# Side-chain replacements in a minibinder against a Skermania anti-sigma factor antagonist

The binder covered a largely nonpolar patch, bordered by charged side chains, on the helices and adjoining loops of an anti-sigma factor antagonist from Skermania sp. ID1734. All structures and outcomes described here were computed, and none was measured.

Target sequence, possibly a single domain of the protein: MTGMERSNEFFDGVGLQDQIRVEVAWRNRSAVISVCGTIDLATATTMEQAINNVLDAAPDAVVIDLSDVDFFASAGMTILVGAQKRLQRSQQLGIVARPITARPLTLVGLADVLPIYPTLAAALKAERDNG

Starting binder, 94 residues: SKKKKKKEEIEEEIERLRNEMLETMLRFLKEMDEIMIKNGLPPFINSNFLEFLDSEDEGGGSPVGQEMKKLFKEYRDKLKEIKERIAEKEKELN

Computed backbone of the complex, before any changes:
Amino acid sequence: MTGMERSNEFFDGVGLQDQIRVEVAWRNRSAVISVCGTIDLATATTMEQAINNVLDAAPDAVVIDLSDVDFFASAGMTILVGAQKRLQRSQQLGIVARPITARPLTLVGLADVLPIYPTLAAALKAERDNG
Amino acid sequence: SKKKKKKEEIEEEIERLRNEMLETMLRFLKEMDEIMIKNGLPPFINSNFLEFLDSEDEGGGSPVGQEMKKLFKEYRDKLKEIKERIAEKEKELN
Repeated sequence: MTGMERSNEFFDGVGLQDQIRVEVAWRNRSAVISVCGTIDLATATTMEQAINNVLDAAPDAVVIDLSDVDFFASAGMTILVGAQKRLQRSQQLGIVARPITARPLTLVGLADVLPIYPTLAAALKAERDNG
Repeated sequence: SKKKKKKEEIEEEIERLRNEMLETMLRFLKEMDEIMIKNGLPPFINSNFLEFLDSEDEGGGSPVGQEMKKLFKEYRDKLKEIKERIAEKEKELN
């Protein structure tokens, strides 16, 4: 009786904490989804779940505030396009983004289909003016 | 009325074209990620890489980079085509 091998379960003891924080603030039928940190494959589902939960409540308007996002990968772009596809014409969606995040969204062409604002204040003003 | 039904048909076509734009965007993002995975790269796209893809620089670049430039050009041409079709349909409403 020979040949028993233990499989080595090994992990490196070093995990980079990719951190994301997502907060939702409701004002009547309008929501602001504030995202901080890194949006990549490891963290993108946290943002996606928050967006989907808000959209499931059928809001009149949603602002996704990315102004505190440090890094924004293609997974984040996919989530934003998916959110736009879920909206009916009666619903408003706006994106707040600083230059490091707004540039890839512009290059991909998302600015052609979604309003991108430099500040939350600008996005909220536009929501009032359009509502 | 016949005029109201025709307007609704035009508006439905514009909505279909807008959805086609969004589907084209999703396909592009997926295809870019697949190329990166095939070549052992992490599947992400940042602004520096997109600026490379959008550049007119004819020199340099890896075979992977040239494949992605081609895909990006095809993508931008497709979006332009859809936007032109939307503009033509919008003229029919007015």

The binder's first helix lay along target Met77, Thr78, Val81 and Lys85, and a loop reached target Leu41 and Phe71. Its second and third helices faced the target segment from Arg103 to Asp112. Each variant was built on and compared with the baseline, the best design up to that point. Replacements always refer to the binder.

## E15M/L22K/D33S

Computationally, the binder carrying E15M/L22K/D33S bound far less favorably than the baseline. In the first helix, Lys22 gained a hydrogen bond to target Gln84 but lost leucine's contact with Val113, while Ser33 gave up the hydrogen bond to target Ser74. Met15 still met target Arg89. Placing a charge beside nonpolar target Val81 may have been costly.

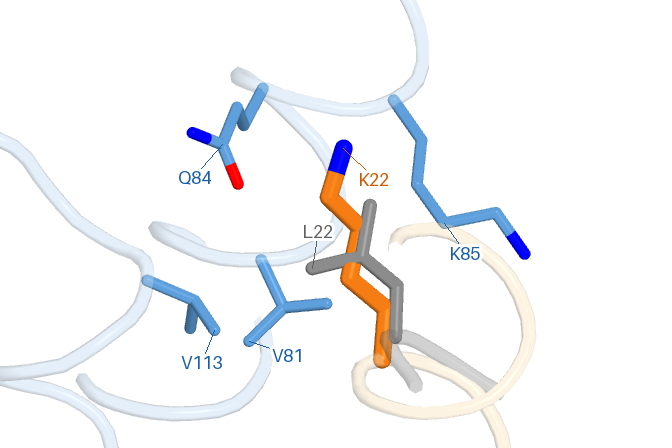
L22K near target Val81, Gln84, Lys85 and Val113, with the old side chain gray, the new one orange and target residues blue. In every panel, a dashed line is a polar contact in that particular model; a bond that most other predictions lack is treated as absent in the text.

## L29Y/R76E

The L29Y/R76E variant was evaluated against the baseline, and its predicted binding was much worse. Tyr29, in the first helix, kept target Met77 but exchanged Thr78 for Val108. Glu76, in the third, lost arginine's marginal contact with target Leu107. The salt bridge from binder Glu51 to target Arg103 also disappeared, suggesting that the bulky ring may have disturbed the wider fit.

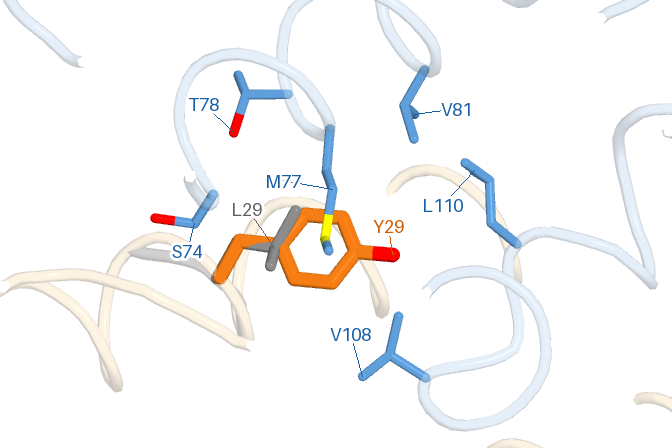
L29Y with target Met77, Thr78, Val108 and neighboring residues.

## L29H/Y75W

The prediction for L29H/Y75W was much poorer binding. The complex could not be placed reliably, so the new contacts were unknown. The changes put a polar ring where leucine had met target Met77 and Thr78, and removed the third-helix hydroxyl that had bonded to the backbone of target Val108.

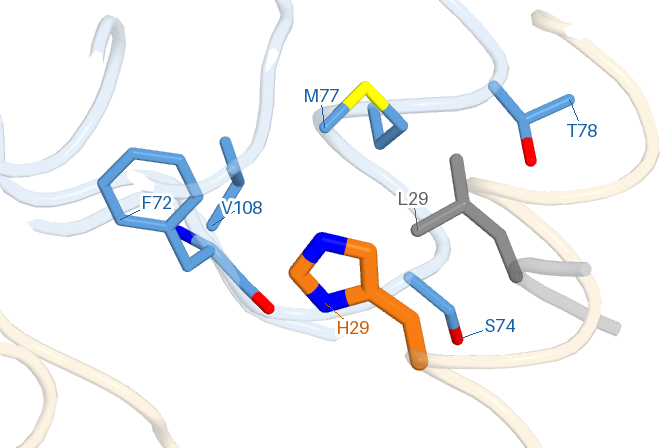
L29H with target Phe72, Ser74, Met77, Thr78 and Val108.

## E23R/L29M/L79T

In the model, the binder carrying E23R/L29M/L79T bound less favorably than the baseline. Arg23 replaced a first-helix salt bridge to target Lys85 with a weak approach between like charges, a plausible penalty. Met29 retained target Met77 and Thr78, and Thr79 lost only a glancing contact with target Val108.

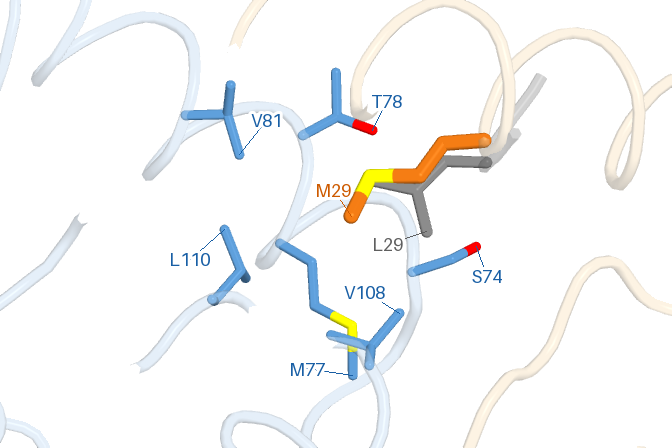
L29M with target Met77, Thr78, Val81 and neighboring residues.

## E15K/M25A/E51Q

Set against the baseline, E15K/M25A/E51Q was predicted to bind about equally well. Lys15 left target Arg89, and Ala25 in the first helix kept target Leu110 but no longer reached Val81 or Val113. Gln51, in the second helix, lost the salt bridge to target Arg103. These contacts may have been dispensable, or offset by a new hydrogen bond from binder Arg18 to the backbone of target Asp112.

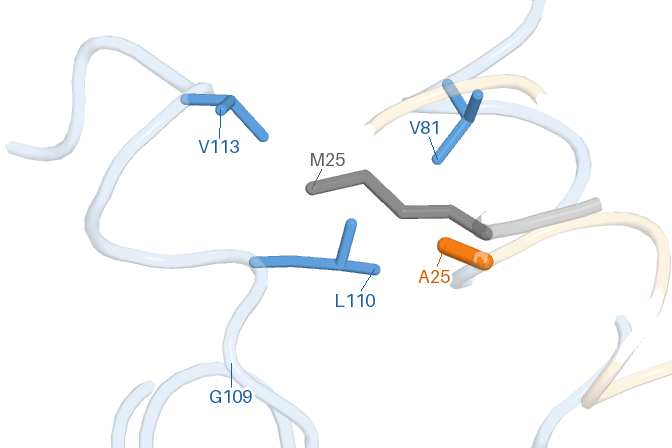
M25A with target Val81, Gly109, Leu110 and Val113.

## E15K/L26F

The net computed effect of E15K/L26F was poorer binding. Lys15 again left target Arg89, while Phe26 in the first helix kept target Thr78 and Val81 but lost Lys85. Because E15K had been tolerated in the preceding variant, the rigid, larger ring was the likelier cause.

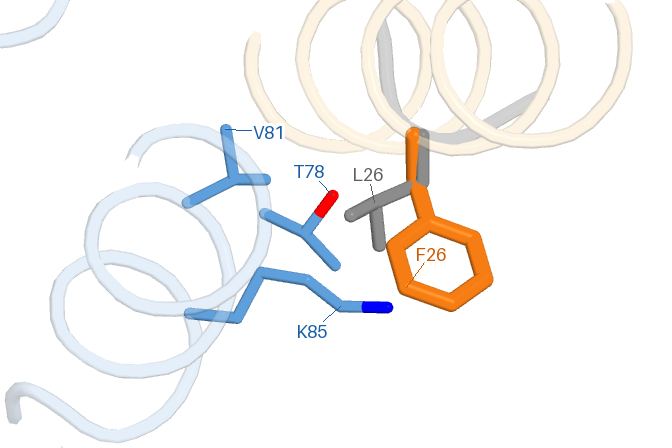
L26F with target Thr78, Val81 and Lys85.

## L22Y/L50W/Y75I

The binder carrying L22Y/L50W/Y75I was modelled as binding less favorably than the baseline. Tyr22 lost target Val81, Trp50 in the second helix lost target Leu107 and Val108, and Ile75 could not bond to the Val108 backbone. The binder also shifted on the target, perhaps because two large rings did not fit where leucines had sat.

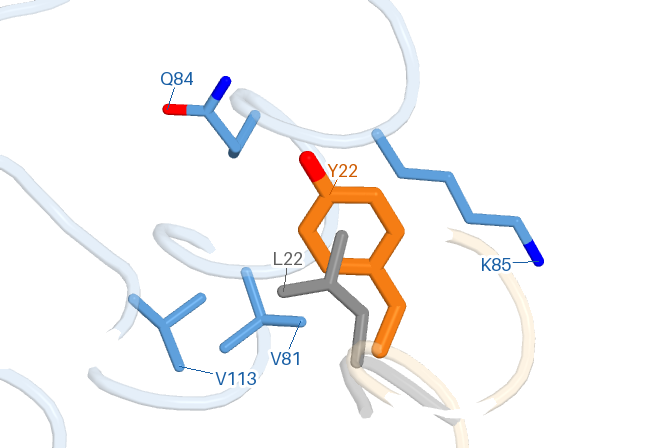
L22Y with target Val81, Gln84, Lys85 and Val113.

## F28L/L29M

Compared with the baseline, F28L/L29M had worse predicted binding. The shorter Leu28 no longer reached target Val108 from the first helix. Met29 contacted that valine and target Ser74, keeping Met77 but leaving Thr78. The flexible methionine apparently did not make up for the original pair.

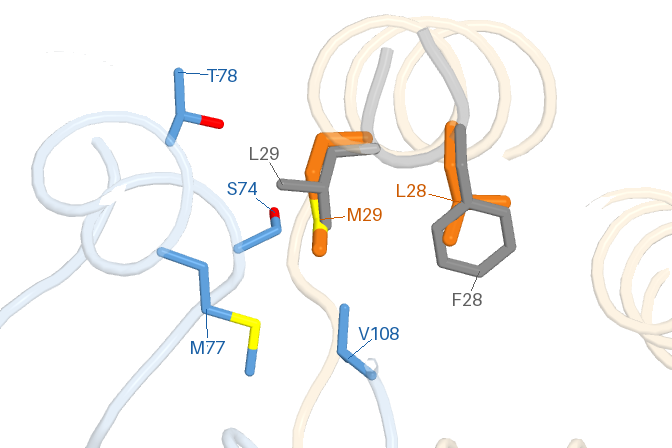
F28L and L29M with target Ser74, Met77, Thr78 and Val108.

## E15D/Y75L/R76K

Overall, E15D/Y75L/R76K left predicted binding essentially unchanged. Leu75 preserved nonpolar contact with target Val108 without the backbone hydrogen bond, and Lys76 had no persistent partner. Asp15 formed a salt bridge with target Arg89, and binder Asn19 bonded to target Lys85, so gains may have balanced losses.

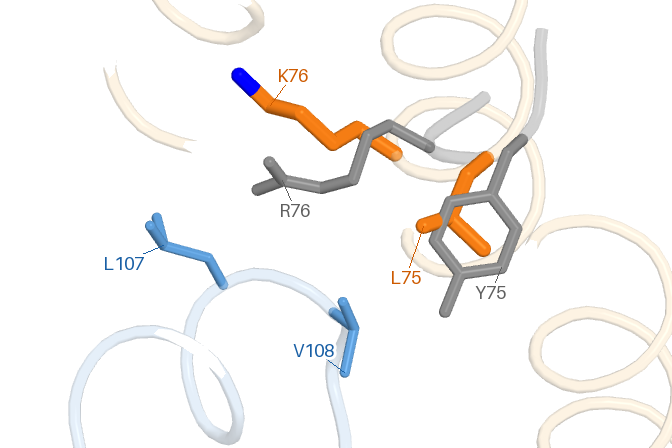
Y75L and R76K with target Leu107 and Val108.

## L26S/E51H

Computationally, the binder carrying L26S/E51H bound comparably to the baseline. Ser26 lost target Thr78 and only grazed Val81 and Lys85. His51 stayed against target Leu107 but gave up the Arg103 salt bridge. Position 26 thus seemed to tolerate a smaller side chain more readily than a larger one.

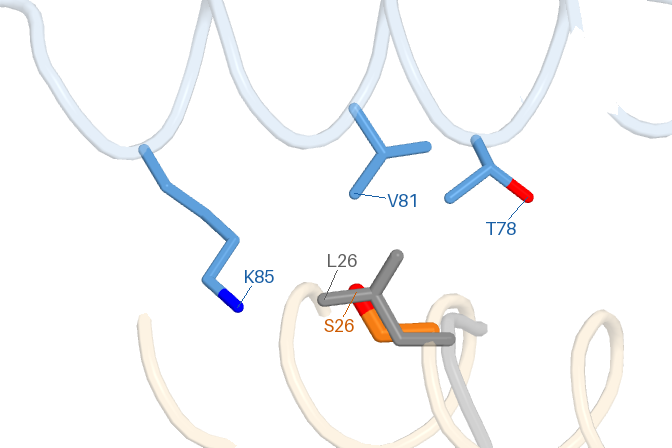
L26S with target Thr78, Val81 and Lys85.

## L29Q/I45Y

The L29Q/I45Y variant was assessed against the baseline, and its computed binding was worse. Gln29 only brushed target Met77 and Thr78, as might be expected of a polar amide at a mostly nonpolar site. In the loop, Tyr45 maintained contact with target Ser74, but binder Asp33 lost its hydrogen bond to that serine.

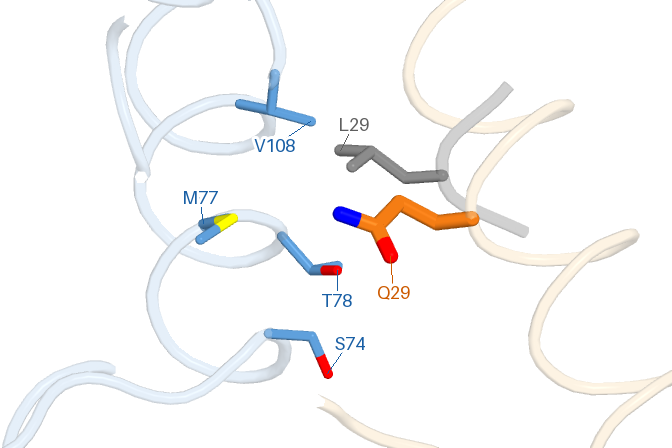
L29Q with target Ser74, Met77, Thr78 and Val108.

## L22N/F44Y

For L22N/F44Y, the predicted result was poorer binding. The polar Asn22 kept target Val81 and Lys85 but lost Gln84 and Val113. In the loop, Tyr44 met target Phe71 and Ala73 just as phenylalanine had, which pointed to position 22 as the more probable cause. The starting design was still the baseline.

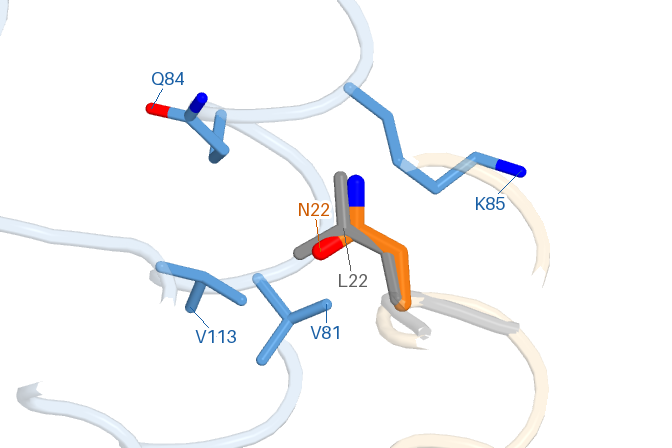
L22N with target Val81, Gln84, Lys85 and Val113.

## E12D/F44E

In the model, the binder carrying E12D/F44E bound more favorably than the baseline. Position 12, in the first helix, had no lasting target contact before or after. Glu44 left target Phe71, kept Ala73 and hydrogen-bonded to the Leu41 backbone, despite lying near the like-charged Asp40.

The backbone of binder Ile45 now bonded to target Ser74, which lost its bond to binder Asp33. Binder Leu50 and Asp54 gained target Met77 and Leu107, respectively. A resettled loop may have outweighed the repulsion, although neither replacement was tested alone. Both were carried into the new baseline.

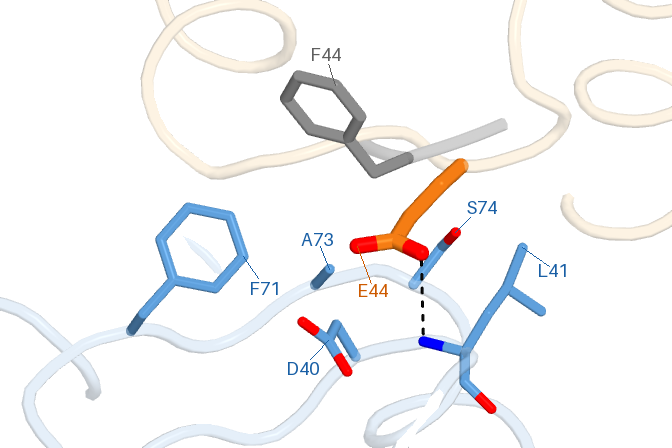
F44E with target Asp40, Leu41, Phe71, Ala73 and Ser74.

## E11L/E15D/F72Y

Evaluated against this baseline, E11L/E15D/F72Y had better predicted binding. Leu11 reached target Arg89 where glutamate had not, and Asp15 turned a marginal contact with that arginine into a salt bridge. In the third helix, Phe72 had only skirted target Leu107, whereas Tyr72 rested against it and bonded to its backbone, as the added hydroxyl allowed.

Binder Glu8 and Asp12 also paired with target Arg89, binder Asn19 bonded to target Lys85, and binder Arg76 bonded to the backbone of target Thr106. The gain could not be assigned to one replacement, and all three entered the baseline.

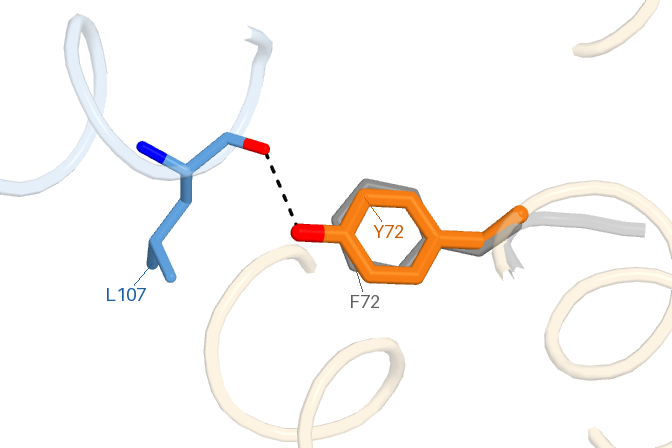
F72Y with target Leu107.

## K30D/P43E/F52H

The net prediction for K30D/P43E/F52H was poorer binding. Positions 30 and 52 had no persistent target partner in either form. Glu43 loosened proline's contact with target Leu41, possibly by making the loop more flexible and more acidic. Binder Tyr72 also lost its nonpolar contact with target Leu107, and binder Arg76 its bond to target Thr106.

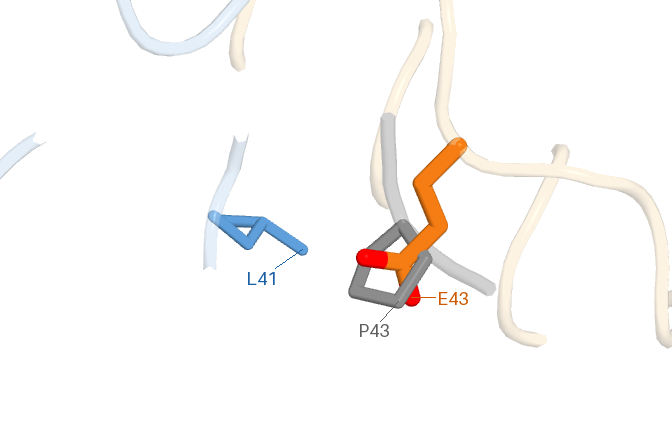
P43E with target Leu41.

## D12M/L29Y/Y75H

The binder carrying D12M/L29Y/Y75H was computed to bind far less favorably than the baseline. Met12 abolished a salt bridge to target Arg89, and Tyr29 again left target Thr78. His75 kept the bond to the target Val108 backbone but not the nonpolar contact. Binder Leu50 and Tyr72 also stopped resting against target Leu107, consistent with a broadly disturbed fit.

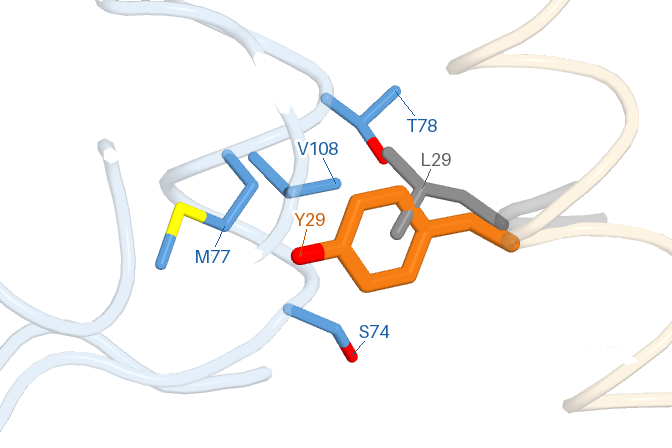
L29Y with target Ser74, Met77, Thr78 and Val108.

## D15M/N19Y/E51D

The D15M/N19Y/E51D variant was compared with the baseline, and its predicted binding was worse. Met15 and Tyr19 still touched target Arg89 and Lys85, respectively, but without the salt bridge and hydrogen bond. The shorter Asp51 kept its bridge to target Arg103 and lost Leu107. Since other replacements at position 51 had been tolerated, the lost polar bonds in the first helix were the likelier explanation.

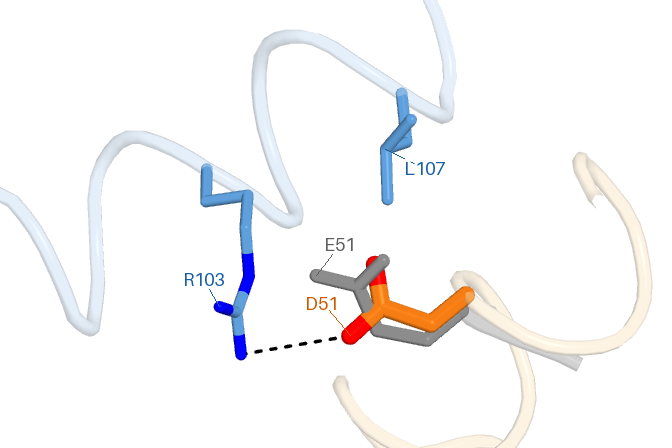
E51D with target Arg103 and Leu107.

## Final design and target preferences

The best design overall carried E11L/E12D/E15D/F44E/F72Y. It was predicted to bind better than the starting design, and its interface was modelled with confidence.

Final binder: SKKKKKKEEILDEIDRLRNEMLETMLRFLKEMDEIMIKNGLPPEINSNFLEFLDSEDEGGGSPVGQEMKKLYKEYRDKLKEIKERIAEKEKELN

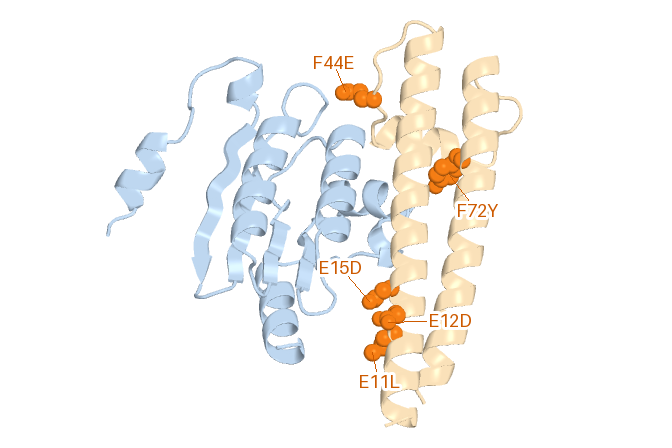
The final complex, with the target pale blue, the binder pale orange and side chains that differ from the start shown as orange spheres.

The predictions favored leucine at binder position 22, against target Val81 and Val113, and at position 29, against target Met77 and Thr78. Every variant that altered either fared worse, although each carried other changes too. Nonpolar contact with target Leu107 and Val108, supplied by binder Phe28, Leu50, Tyr72 and Tyr75, also appeared valuable. Both tyrosines added backbone hydrogen bonds, though leucine was tolerated at 75.

Around this core, the predictions favored acidic side chains at binder positions 8, 12 and 15 facing target Arg89, with Asn19 and Glu23 facing target Lys85. In the loop, they favored Pro43 and Glu44 beside target Leu41. Smaller side chains at 25 and 26, and loss of the charge at 51, were tolerated. The changes to avoid, by these predictions, were polar or aromatic residues at 22 and 29, large rings at 26 and 50, and a positive charge at 23.